# Side-chain changes in a minibinder against holo-[acyl-carrier-protein] synthase

Target, holo-[acyl-carrier-protein] synthase from Clostridiaceae: MMILGSGVDIIEIERVAKTFSTRKKKERVFTSKEIERIGELNKASLAGCFAAKEACSKALGTGIRGISFVEMEVLKDELGKPYFNMELLSPHLKRVYGDKKMAVHLSLSHDKERAIAMVIIEEV

Starting binder, 64 residues: SKEEEDKVLSSIAEFYLKNKSDPDALLEARDLMILFNAGASVEELKKELKKAEKAAKAKKAAAQ

This is the structural model for those sequences.
Amino acid sequence: MMILGSGVDIIEIERVAKTFSTRKKKERVFTSKEIERIGELNKASLAGCFAAKEACSKALGTGIRGISFVEMEVLKDELGKPYFNMELLSPHLKRVYGDKKMAVHLSLSHDKERAIAMVIIEEV
Amino acid sequence: SKEEEDKVLSSIAEFYLKNKSDPDALLEARDLMILFNAGASVEELKKELKKAEKAAKAKKAAAQ
Repeated sequence: MMILGSGVDIIEIERVAKTFSTRKKKERVFTSKEIERIGELNKASLAGCFAAKEACSKALGTGIRGISFVEMEVLKDELGKPYFNMELLSPHLKRVYGDKKMAVHLSLSHDKERAIAMVIIEEV
Repeated sequence: SKEEEDKVLSSIAEFYLKNKSDPDALLEARDLMILFNAGASVEELKKELKKAEKAAKAKKAAAQ
């Protein structure tokens, strides 16, 4: 059992909403699937998704080299719990950490003003 | 509630940020995230966070 990387990001919801005010700006960072799921009015979910990508970037460390934000795609399971699309993320985990069996933990939350994401990558 | 969940995750994140140089604290943060993601109650999460904070505080005191 070994923690390979970790990161936290806390971000103001309105700052993210202003940065990604148009579909074209969103597409630099978010996939079409993420944009359609979040919708135009859900600023908190947009900020949560962005915070998740930032926390993942911090967890990868030097792994920010060679990763686009769209490759840290956040999906939701049947209970609405967020997780990363491992088909997109796993090649980068292999590049950074080698051929290991790994788990990526993502926790998201937001209040009225801020979104927070925690990411921990561990060898299992 | 949603508001209580937001506060407890924020507290877990603060614990992580304060203690991330300590490998034992990283494992505690990982365990807290697993509990949070599994839907553990706010009361259970607060109890486990207090245990982690106490352990980290005791470790810092012993190192002085």

The site is mostly beta strand. It combines nonpolar target residues (I3, V8, I116, M118 and I120) with a more polar stretch from H105 to the loop residue D111, and the binder lays helices 1 and 2 across it. All structures and outcomes here are computed, with nothing measured experimentally.

Each round makes one change to the incumbent, meaning the best design so far.

## Round 1: R30->Y

Binder R30, on helix 2, rests against target H105, I120 and E122 and forms a salt bridge with E122. R30->Y yields a binder predicted to grip the target far less firmly than the starting design, which remains the incumbent.

The binder docks differently, with Y30 against target S107, S109, I116 and M118 and hydrogen-bonded to S109. Tyrosine cannot replace the salt bridge, which probably helps hold the original orientation.

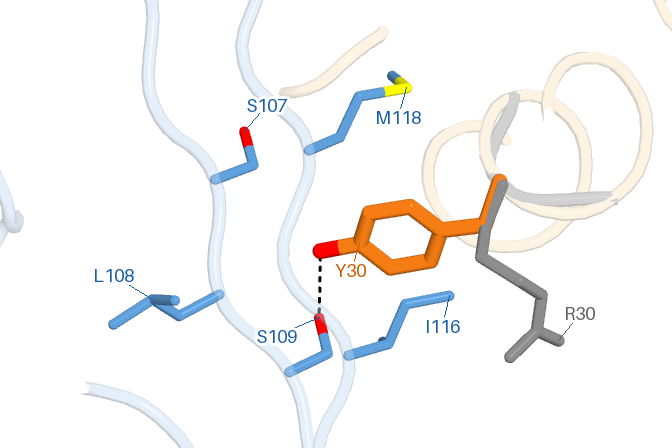
R30->Y with the designs superimposed, showing the old side chain in gray, the new one in orange, and target S107, L108, S109, I116 and M118 in blue. Only one of the repeated predictions is pictured each time, with dashes for its possible hydrogen bonds; the text goes by what most predictions agree on, which may be fewer bonds.

## Round 2: S10->D

Binder S10, on helix 1, only grazes target I116. The modeled complex suggests that S10->D loosens binding greatly versus the incumbent, so serine stays.

D10 makes marginal contact with target R114 and I116, without a salt bridge. These contacts do not explain so large a loss, though stripping water from a carboxylate beside isoleucine could be costly.

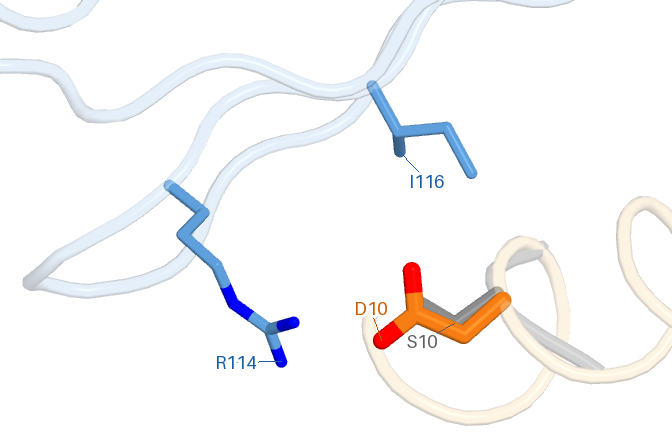
S10->D beside target R114 and I116.

## Round 3: A13->L

Binder A13, on helix 1, sits against target V8, I116 and M118. With A13->L included, the binder is expected to underperform the incumbent by a wide margin, and the change is dropped.

The variant has no reliable docked arrangement from which to read contacts. Leucine suits a greasy patch chemically, so the likely problem is size: the helix may lie too close to the sheet for much more than a methyl group.

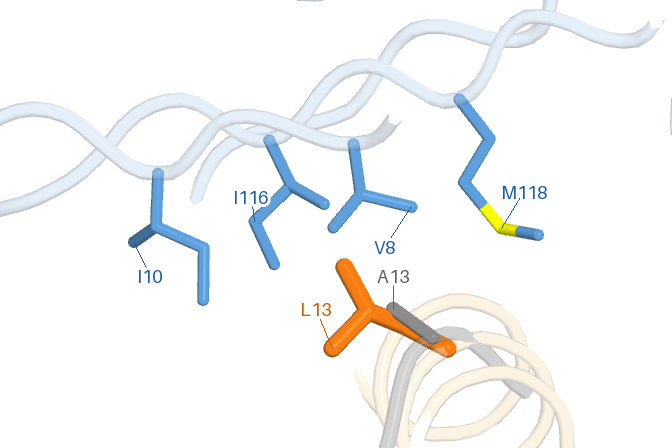
A13->L with target V8, I10, I116 and M118.

## Round 4: K2->Q

Binder K2, at the start of helix 1, hydrogen-bonds to the backbone of target H110. Predicted binding strength for the K2->Q variant is higher than for the incumbent, so Q2 is carried forward.

Glutamine bonds to the same backbone, leaving the gain unexplained by contacts alone. One possibility is that a neutral amide supplies the bond while shedding water more cheaply than a charged lysine.

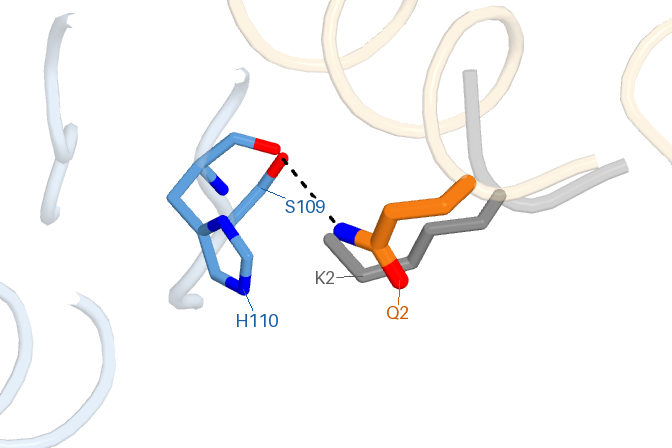
K2->Q near target S109 and H110.

## Round 5: I12->K

Binder I12, on helix 1, leans on target M118. I12->K gives a binder whose computed grip is much weaker than the incumbent's, and isoleucine is kept.

The variant's placement on the target is too uncertain to interpret. Lysine trades a compact, branched hydrocarbon for a flexible chain with a charged tip, presumably a poor partner for nonpolar methionine.

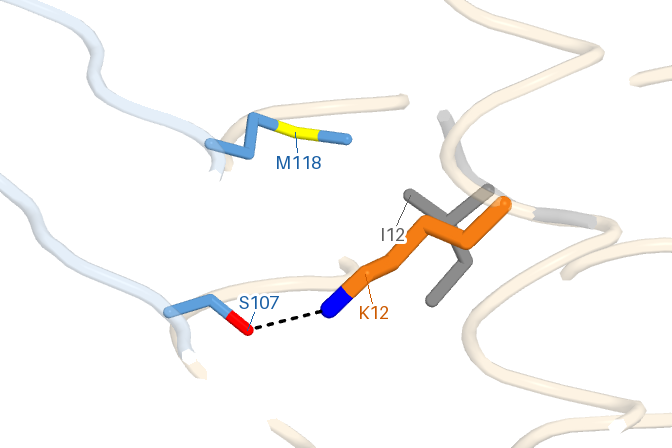
I12->K with target S107 and M118.

## Round 6: A29->T

Binder A29, on helix 2, just brushes target I120. Modeling suggests that A29->T tightens binding relative to the incumbent, and T29 joins Q2 in the design.

Threonine now makes firm contact with target I120. Its short, branched side chain probably fills a gap that alanine leaves open, burying a little more surface without displacing the helix.

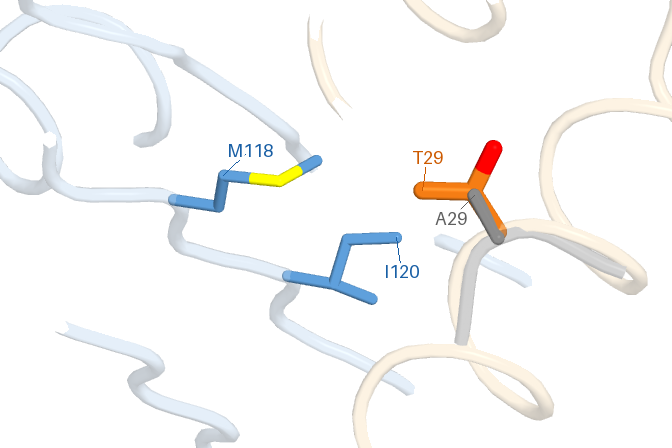
A29->T beside target M118 and I120.

## Round 7: I12->W

Binder I12, the helix 1 neighbor of target M118, now becomes tryptophan. As long as I12->W is present, the binder is predicted to fall far short of the incumbent, so I12 stays.

W12 scarcely reaches target M118, and binder Y16 also loses its contact with that methionine. The bulky ring appears to disturb the local fit. Together with the lysine result, this suggests that the position needs both nonpolar character and a compact shape.

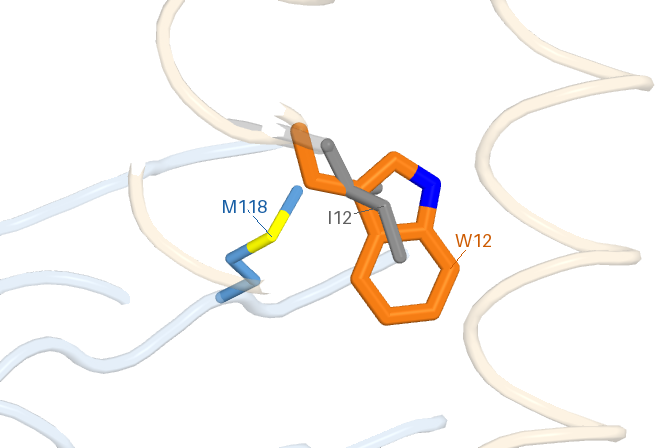
I12->W next to target M118.

## Round 8: T29->W

Binder T29 lies against target I120 from helix 2. Computed binding strength for the T29->W variant comes out far lower than for the incumbent, which keeps threonine.

No dependable picture of the bound variant emerges. The three residues compared here point to a limited space, which alanine seems to underfill and tryptophan to overfill.

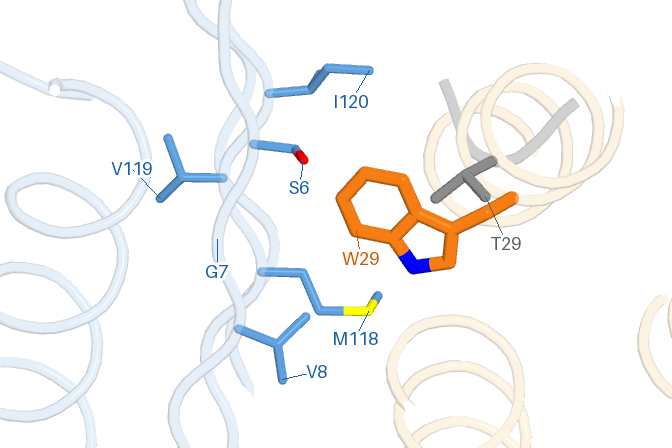
T29->W with target S6, G7, V8, M118, V119 and I120.

## Round 9: N37->A

Binder N37, on helix 2, hydrogen-bonds to target S107 and to the backbone of target L106. N37->A yields a binder expected to hold the target far less firmly than the incumbent, so asparagine is retained.

The variant cannot be placed on the target with confidence. Alanine's side chain can make neither bond, and because hydrogen bonds are directional, losing them may remove something that sets the helix's position along the strand.

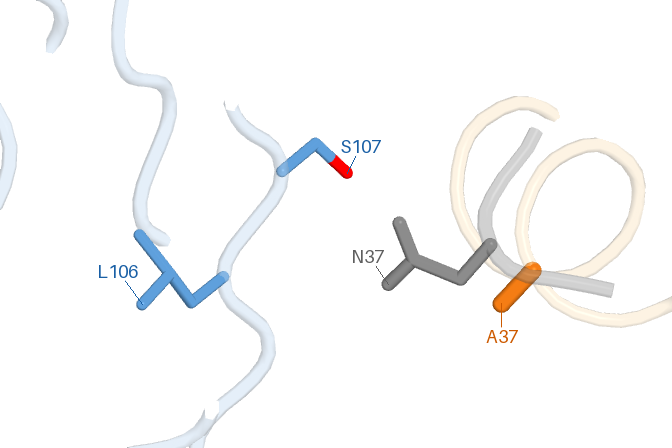
N37->A with the designs superimposed, beside target L106 and S107.

## Round 10: D6->F

Binder D6, on helix 1, touches target S109, H110 and D111, putting two negative charges close together. It hydrogen-bonds to S109 through both side chain and backbone, and also bonds to the H110 backbone. The modeled complex indicates that D6->F strengthens binding versus the incumbent, and F6 is carried forward with Q2 and T29.

Of those hydrogen bonds, only the one from the binder backbone to S109 remains. The ring still touches the same target residues and adds R114, A115 and I116. Broader packing and relief of the repulsion from D111 plausibly outweigh the lost bonds.

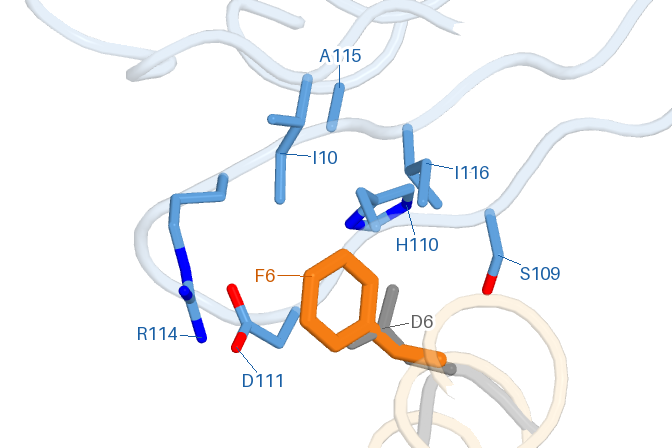
D6->F among target I10, S109, H110, D111, R114, A115 and I116.

## Round 11: F6->Q

Binder F6 spans target S109 to D111 and R114 to I116. With F6->Q in place, the binder is predicted to underperform the incumbent, so phenylalanine stays.

Q6 keeps the backbone bond to target S109 and the contacts from S109 to D111, but loses R114, A115 and I116. Glutamine is also neutral, so phenylalanine's advantage likely goes beyond removing a charge and includes the surface its ring covers.

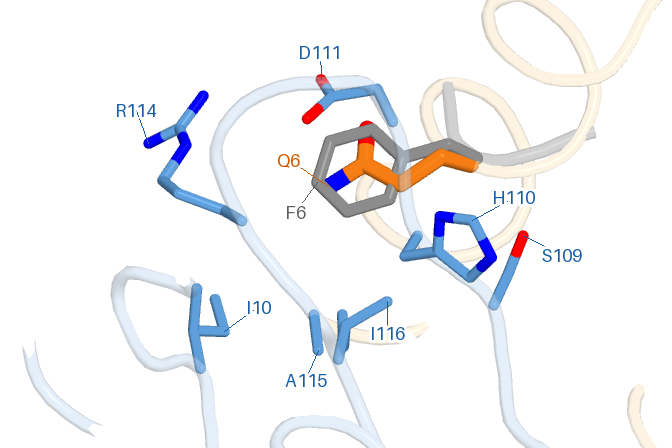
F6->Q among target I10, S109, H110, D111, R114, A115 and I116.

## Round 12: L26->Y

Binder L26, on helix 2, contacts target I3. Modeled binding for the L26->Y variant looks much weaker than for the incumbent, and the change is discarded.

Y26 still meets target I3, but other contacts suffer. Binder L27 loses target I3, binder R30 loses target I120, and binder Y16 loses its bond to the target S6 backbone. Binder E3 also ends up near the like-charged target D111. The larger ring probably nudges the whole binder out of its fit.

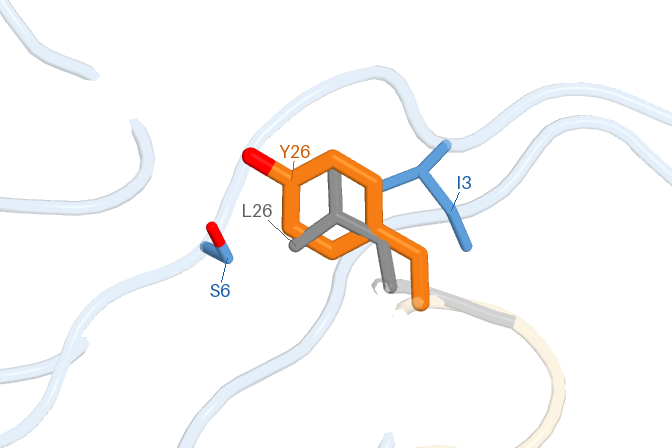
L26->Y near target I3 and S6.

## Round 13: E53->R

Binder E53, on helix 3, has no consistent contact with the target. E53->R produces a binder predicted to grip about as firmly as the incumbent, which stays unchanged.

R53 likewise finds no lasting partner on the target. Even a charge reversal seems to matter little when it lies away from the interface.

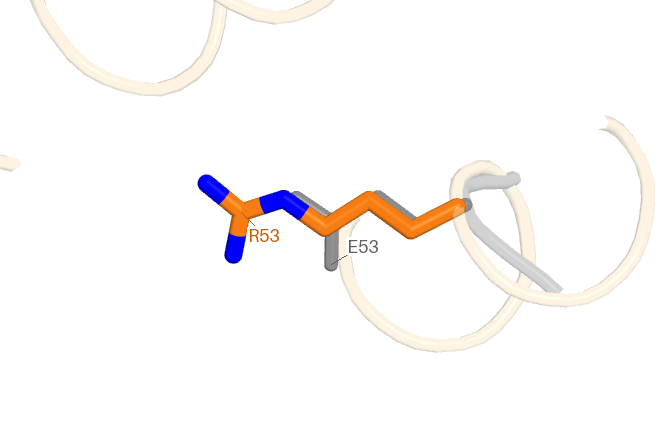
E53->R, with no target residue close enough to draw.

## Round 14: V42->P

Binder V42 is also on helix 3 and makes no sustained target contact. The modeled complex suggests that V42->P leaves binding essentially unchanged, and the incumbent keeps valine.

P42 stays off the target too. Proline often disrupts helices because it lacks a backbone NH, but any local effect here apparently does not reach the binding face.

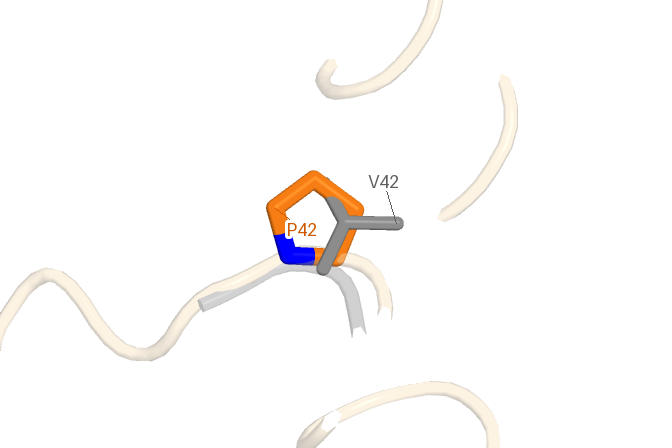
V42->P, with no target residue near enough to show.

## Round 15: F36->Y

Binder F36, on helix 2, rests on target S107. With F36->Y included, the binder is expected to track the incumbent closely, so F36 remains.

Y36 keeps that contact and adds hydrogen bonds to target S109 and the target L108 backbone. Elsewhere, the binder N37 backbone bonds to target K81, while binder E3 approaches the similarly charged target D111. The new bonds may only repay the cost of displacing water, or the repulsion may offset them.

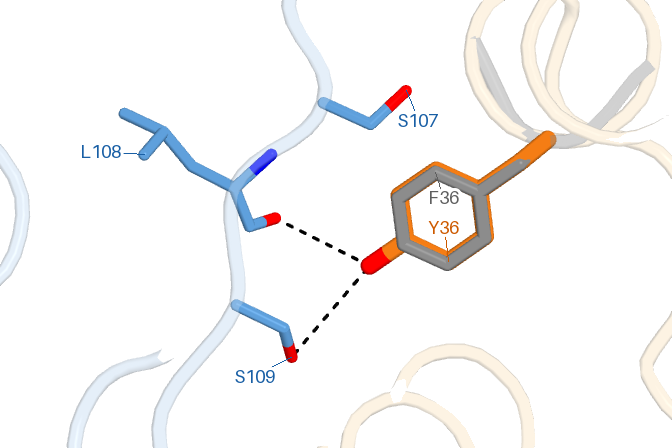
F36->Y beside target S107, L108 and S109.

## Round 16: Y16->L

Binder Y16, on helix 1, covers target S6, G7, V8 and M118, and hydrogen-bonds to the side chain and backbone of S6. Predicted binding strength for the Y16->L variant seems level with the incumbent's, and tyrosine is kept.

L16 touches only target S6 and M118, without the hydrogen bonds. Meanwhile binder L17, K20 and R30 gain contacts with target V8, S6 and I3, respectively, which may make up the difference.

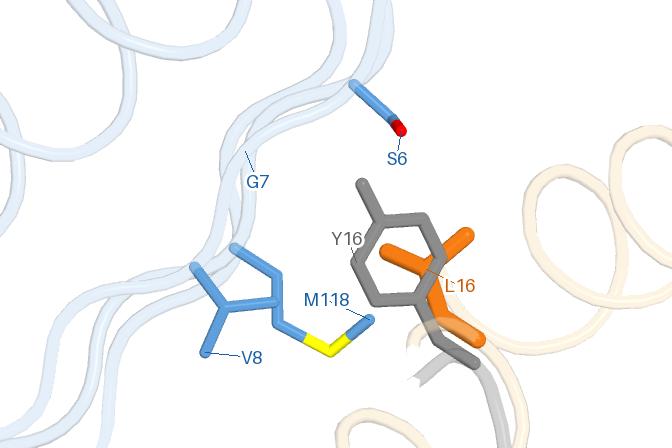
Y16->L with target S6, G7, V8 and M118.

## The resulting design

The best design overall carries K2->Q + D6->F + A29->T. It is predicted to bind far better than the start, and its interface is modeled with confidence.

Final binder: SQEEEFKVLSSIAEFYLKNKSDPDALLETRDLMILFNAGASVEELKKELKKAEKAAKAKKAAAQ

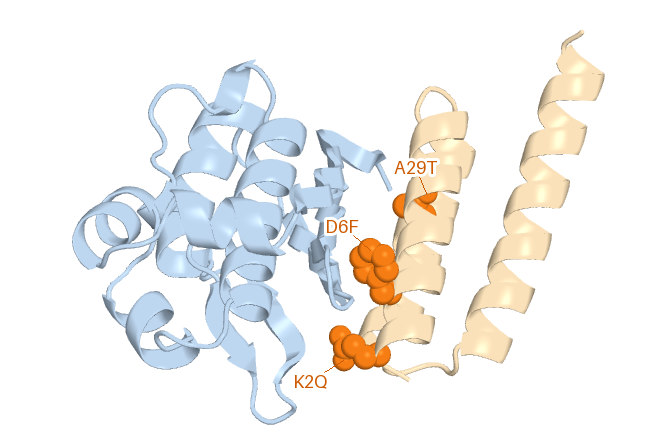
The whole final complex, with the target in pale blue, the binder in pale orange, and the side chains from K2->Q + D6->F + A29->T as orange spheres.

## What this target wants from a binder

The predictions favor a closely fitted, mostly nonpolar face over target I3, V8, I116, M118 and I120. On the binder, that means a tiny residue at 13, compact aliphatic side chains at 12 and 26, and a small branched one such as threonine at 29. Binder L9 and M33 also pack broadly across the sheet, although neither is varied here.

Around that core, they favor a neutral hydrogen-bonding residue at binder position 2 for the target H110 backbone, and an aromatic ring at 6 that reaches target R114 to I116. They also favor keeping binder R30 paired with target E122, and binder N37 bonded to target L106 and S107.

There is latitude at binder positions 16 (tyrosine or leucine) and 36 (phenylalanine or tyrosine), and at 42 and 53 away from the interface. The predictions argue against oversized side chains at 12, 13, 26 and 29, against aspartate at 6 or 10 and lysine at 12, and against giving up the polar contacts at 30 and 37.